User: A lone phenylalanine sits among the leucines and isoleucines of a mostly helical site on a DUF721 domain-containing protein from Capnocytophaga. How does this minibinder meet it?

Target sequence: MSRYNDEISLKEIISELFSQYNLNYGIDKIRTREAWVEIAGTGIVKYTDNVRLQGEKLFITLNNAALKENLSFRKSELAQLINDYLQKEVVKEIIFL

Starting binder: SLKEAIQEAVRIYNHYKGLIIELIKASDDKDEIERLRKIAVKLFRIFVNYVIMLIEKDIAENQ

Reply: The structures and binding changes here all come from computer prediction, not from measurement. That residue, target F18, lies against Y16, L19 and I20 of the binder's first helix. The second helix lays I39, K42, L43 and I46 along target L17.

User: Take that as the reference, to be replaced by any design that improves on it. What do the binder substitutions Y16F+L23M do?

Reply: Predicted affinity is far lower. Binder Y16 originally covers target I14 and F18, and binder L23 nestles among target L23, G26, I27 and I30. The variant cannot be placed reliably, so its contacts offer no explanation.

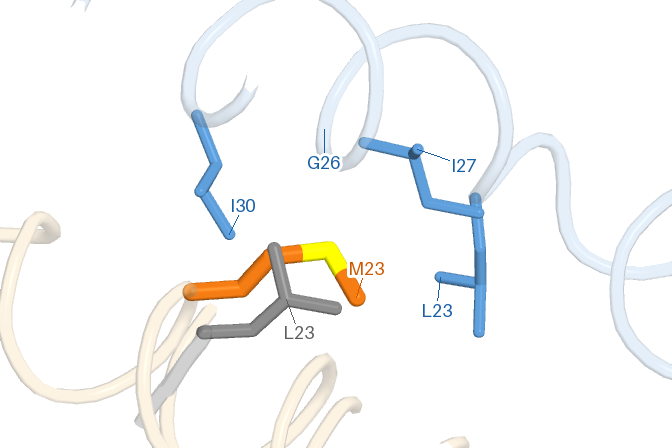
L23M beside target L23, G26, I27 and I30, with the old side chain gray, the new orange and the target's blue. Here and below, any dashes link polar atoms that lie close in one sampled model; the description keeps to bonds found in a majority of the models.

User: What about I12Y+E22F+I39V?

Reply: This design is predicted to bind much more weakly, with no dependable pose. Tyrosine may fit poorly against target L10 and K11, or valine may underfill the space by target L17, Y21 and L23, outweighing any relief from removing a negative charge near target E34.

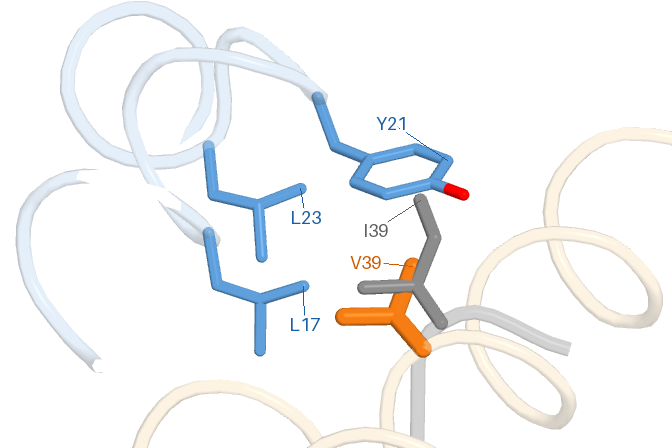
I39V beside target L17, Y21 and L23.

User: And I12T+Y16G+K57R?

Reply: These are predicted to be tolerated, without gain, so the reference stays. Threonine still meets target L10 and K11, and arginine pairs with target E7. Glycine only grazes target F18, suggesting that the ring at binder position 16 is dispensable.

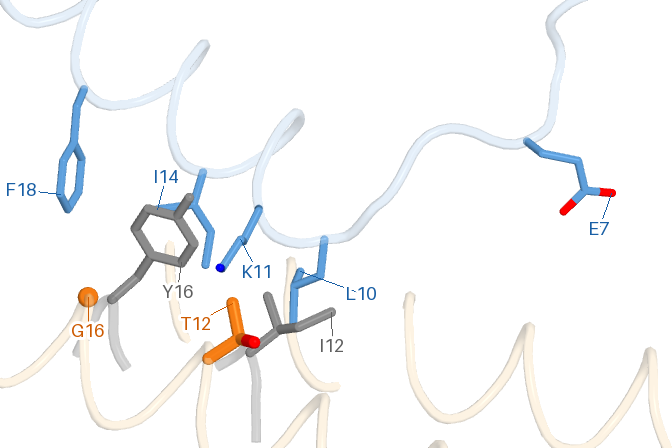
I12T+Y16G with target L10, K11, I14 and F18.

User: How does L19I+R35H+I39R fare?

Reply: It is expected to reduce affinity sharply, and its placement is uncertain. Binder R35 originally hydrogen-bonds to the backbone of target Y21, while binder I39 occupies a hydrophobic patch. A charge there is plausibly costly, though its effect is not isolated.

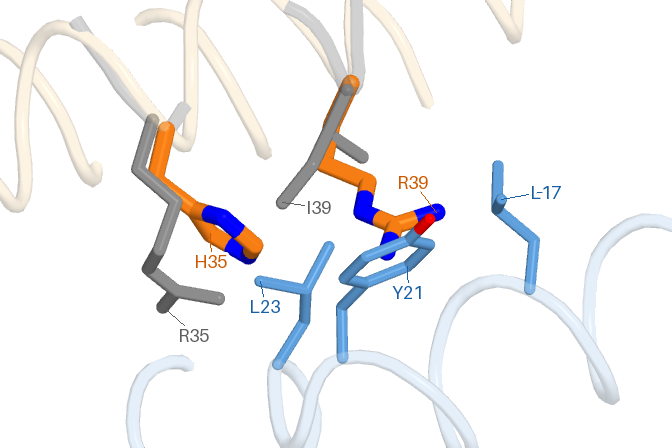
I39R+R35H laid onto the earlier pose, near target L17, Y21 and L23.

User: What of L19I+L36I+L43S?

Reply: Predicted affinity is much lower, and no trustworthy arrangement emerges. Binder L43 normally covers target I14 and L17, which a small polar serine probably cannot do. Altered branching beside target F18 and I27 may also matter.

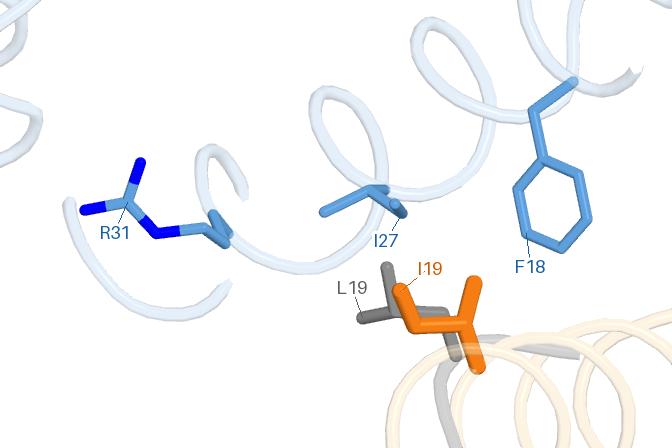
L19I near target F18, I27 and R31.

User: And L19E+K57R?

Reply: Predicted affinity is higher, and this becomes the reference. Glutamate's methylenes keep leucine's contact with target F18 and I27, while its carboxylate forms a salt bridge with target R31, as binder E22 now does too. Binder R57 makes no lasting contact, so position 19 is the likelier contributor.

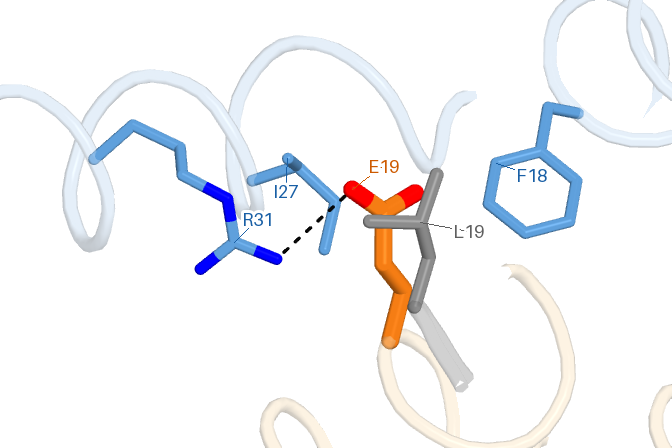
L19E with target F18, I27 and R31.

User: From there, what does A9S+Y16L+E19Q do?

Reply: It is predicted to be very damaging. It alters a marginal contact with target L10, the cover over target I14 and F18, and the charge facing target R31. Without a reliable pose, the cause stays open.

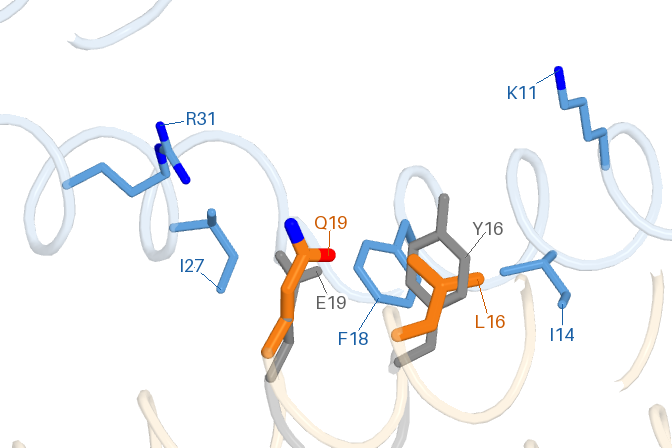
Y16L+E19Q near target I14, F18, I27 and R31.

User: How about E19D+R35Y+I46Y?

Reply: Much weaker binding is predicted. Aspartate keeps the bridge to target R31, and binder Y46 still meets target I13 and L17. Binder Y35 rests on target Y21 without arginine's backbone hydrogen bond; that loss, or the added bulk, may be responsible.

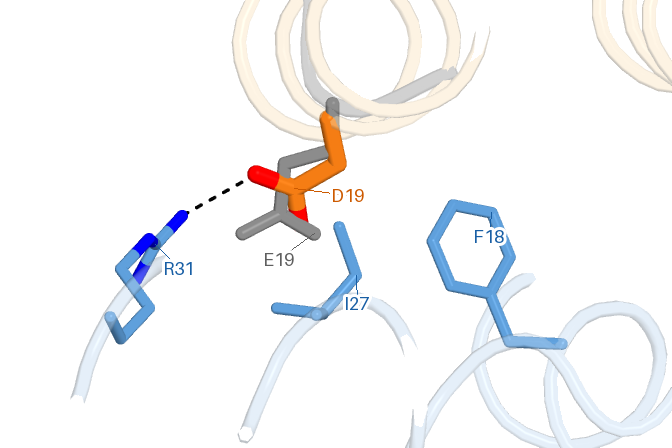
E19D beside target F18, I27 and R31.

User: What happens with K17R+F47Y?

Reply: Predicted affinity is lower. Neither original residue steadily touches the target, and the new tyrosine merely brushes target L10, so the contacts do not explain it.

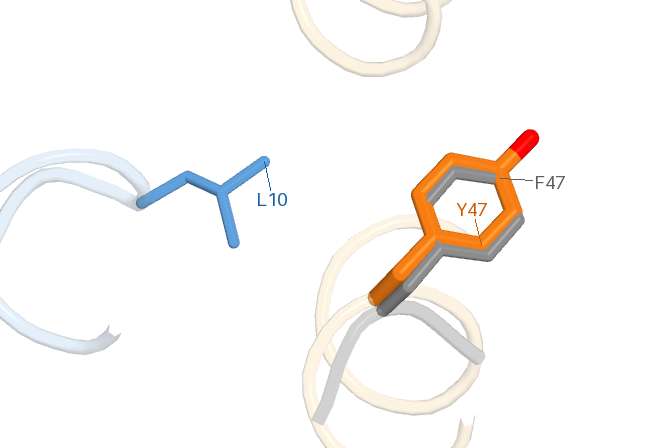
F47Y near target L10.

User: And I12T+E19L?

Reply: The pair is expected to reduce affinity. Both positions keep their packing partners, but leucine cannot pair with target R31. Since I12T appears in an earlier tolerated design, losing the polar tip at 19 seems the likelier cause.

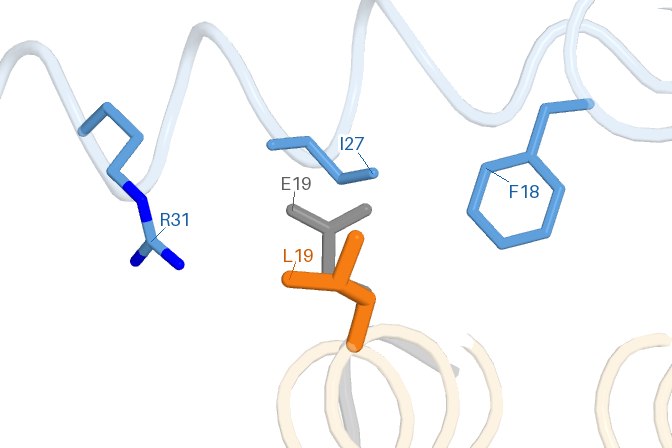
E19L with target F18, I27 and R31.

User: What about A9L+L23Y+A26V?

Reply: This is predicted to be severely damaging, leaving no credible pose. All three side chains grow. Binder L23 fits against target L23, G26 and I27, and tyrosine may be too large for such a close approach between helices.

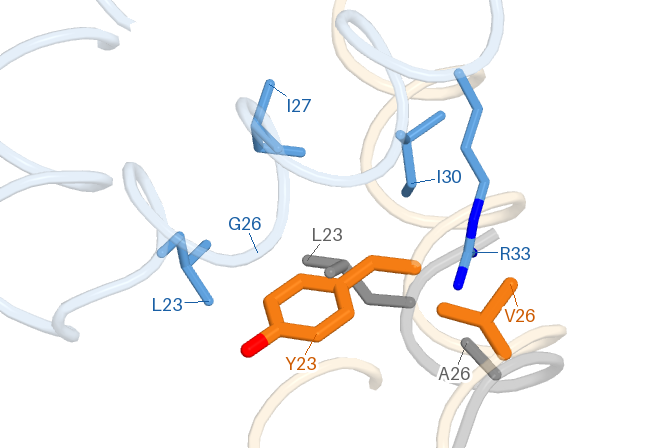
L23Y+A26V near target L23, G26, I27 and I30.

User: How does I46E+Y50M do?

Reply: It is predicted to bind far more weakly. Methionine keeps target L10 and adds target D6, but binder positions 42, 43 and 46 all lose target L17. A carboxylate probably suits this hydrophobic strip poorly.

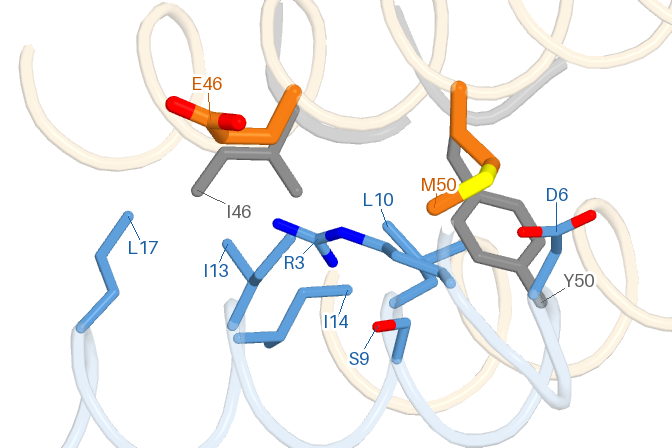
Y50M+I46E with target D6, L10, I13 and L17.

User: And E19K+E22Q+E61Q?

Reply: Predicted affinity is far lower. Lysine still lies on target F18 and I27, but both bridges to target R31 disappear, and the positive charges may repel. Binder position 61 has no steady contact either way.

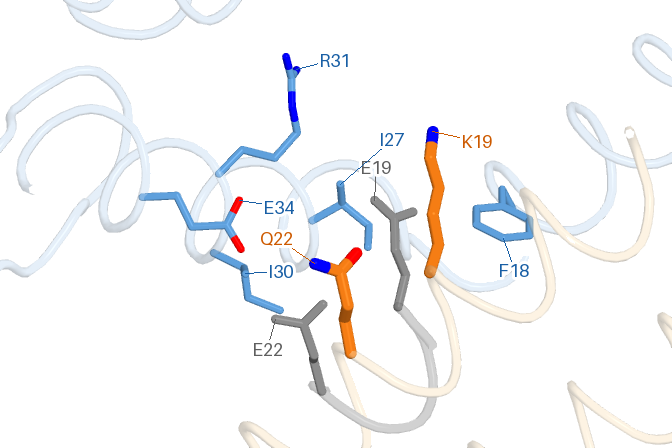
E19K+E22Q near target F18, I27, R31 and E34.

User: What does E22D+L36I do?

Reply: Predicted affinity is essentially unchanged, and the reference stays. Aspartate preserves both the bridge to target R31 and the like charge near target E34. Binder position 36 loses only a glancing touch on target L23.

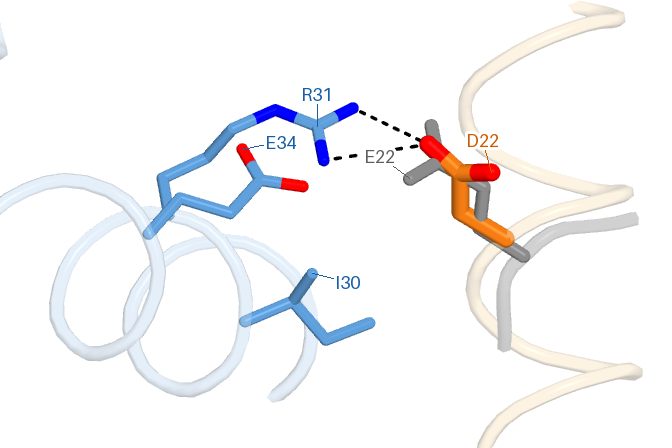
E22D beside target I30, R31 and E34.

User: What of E19L+R45I+R57K?

Reply: This design is predicted to bind more weakly. Lysine gains a salt bridge with target E7, but binder positions 19 and 22 both lose theirs with target R31, apparently a poor trade. Binder position 45 remains without steady contact.

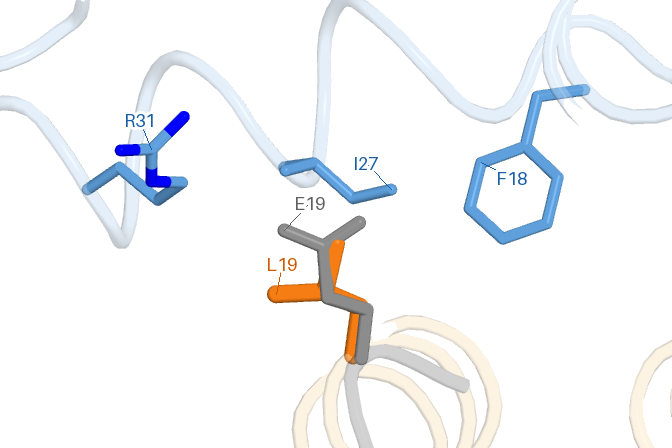
E19L near target F18, I27 and R31.

User: And E19K+R35F+K42I?

Reply: These are expected to reduce affinity greatly. Lysine removes a bridge to target R31, phenylalanine touches target Y21 without bonding to its backbone, and isoleucine keeps target L17 but leaves that tyrosine. Any of these could contribute.

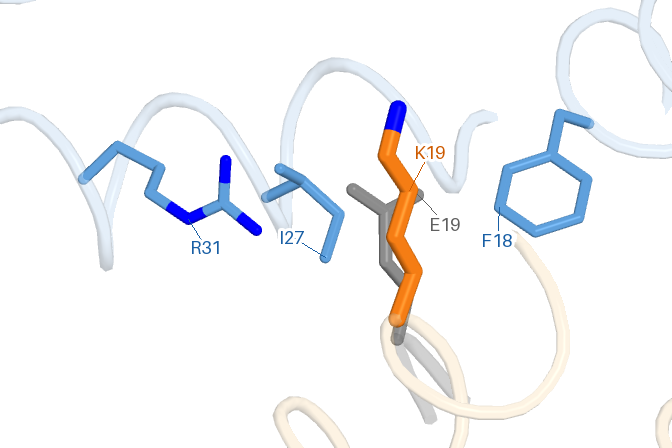
E19K with target F18, I27 and R31.

User: How about E19Q+I33V+F44L?

Reply: The set is predicted to be tolerated, leaving the reference in place. Binder positions 33 and 44 make no steady contact. Glutamine retains target F18 and I27 without the salt bridge, suggesting that a neutral polar tip can suffice, and that E19Q alone does not explain A9S+Y16L+E19Q.

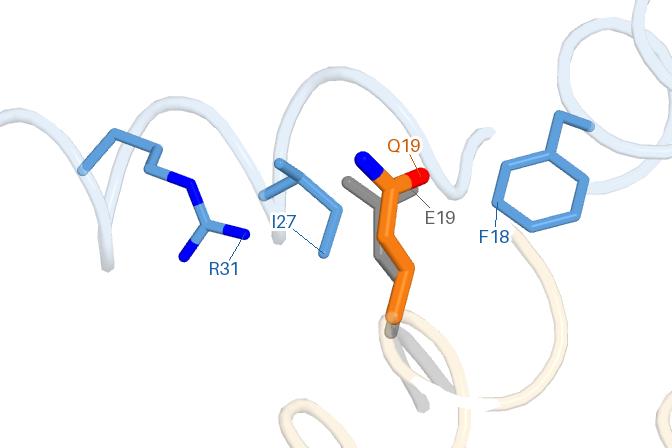
E19Q beside target F18, I27 and R31.

User: What happens with Y16A+K25N+E56R?

Reply: It is predicted to bind more tightly and becomes the reference. Alanine still contacts target I14 and F18, while binder positions 25 and 56 have no stable partner on the target before or after. A methyl group may let the helices settle together more easily, though the other substitutions could share the credit.

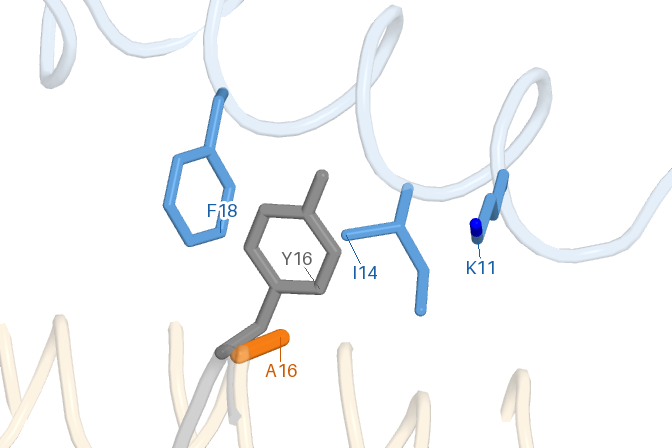
Y16A with target K11, I14 and F18.

User: Which design is best overall?

Reply: The one carrying Y16A+L19E+K25N+E56R+K57R. Its predicted affinity is far higher than the starting binder's, and its interface is modelled with confidence.

Final binder: SLKEAIQEAVRIYNHAKGEIIELINASDDKDEIERLRKIAVKLFRIFVNYVIMLIRRDIAENQ

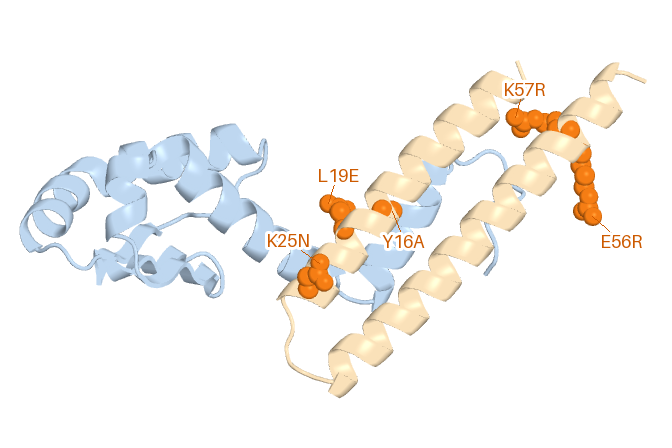
The final complex, with the target pale blue, the binder pale orange and the substituted side chains as orange spheres.

User: So what does this target want from a binder?

Reply: The predictions favor a hydrophobic face with polar edges. Binder I12, I20, L23, I39, L43, I46 and Y50 cover the target's nonpolar stretch from L10 to I27, while binder R35 and K42 hydrogen-bond to target Y21. Alanine is enough at binder position 16, beside target F18. Binder position 19 favors glutamate, or alternatively glutamine, with a stem that packs and a polar tip near target R31. Either acidic residue serves at binder position 22.

The predictions disfavor designs with lysine or leucine at binder position 19, phenylalanine or leucine at 16, methionine or tyrosine at 23, charge at 39 or 46, serine at 43, or a ring at 35. Because these substitutions all come in combinations, each warning is an inference.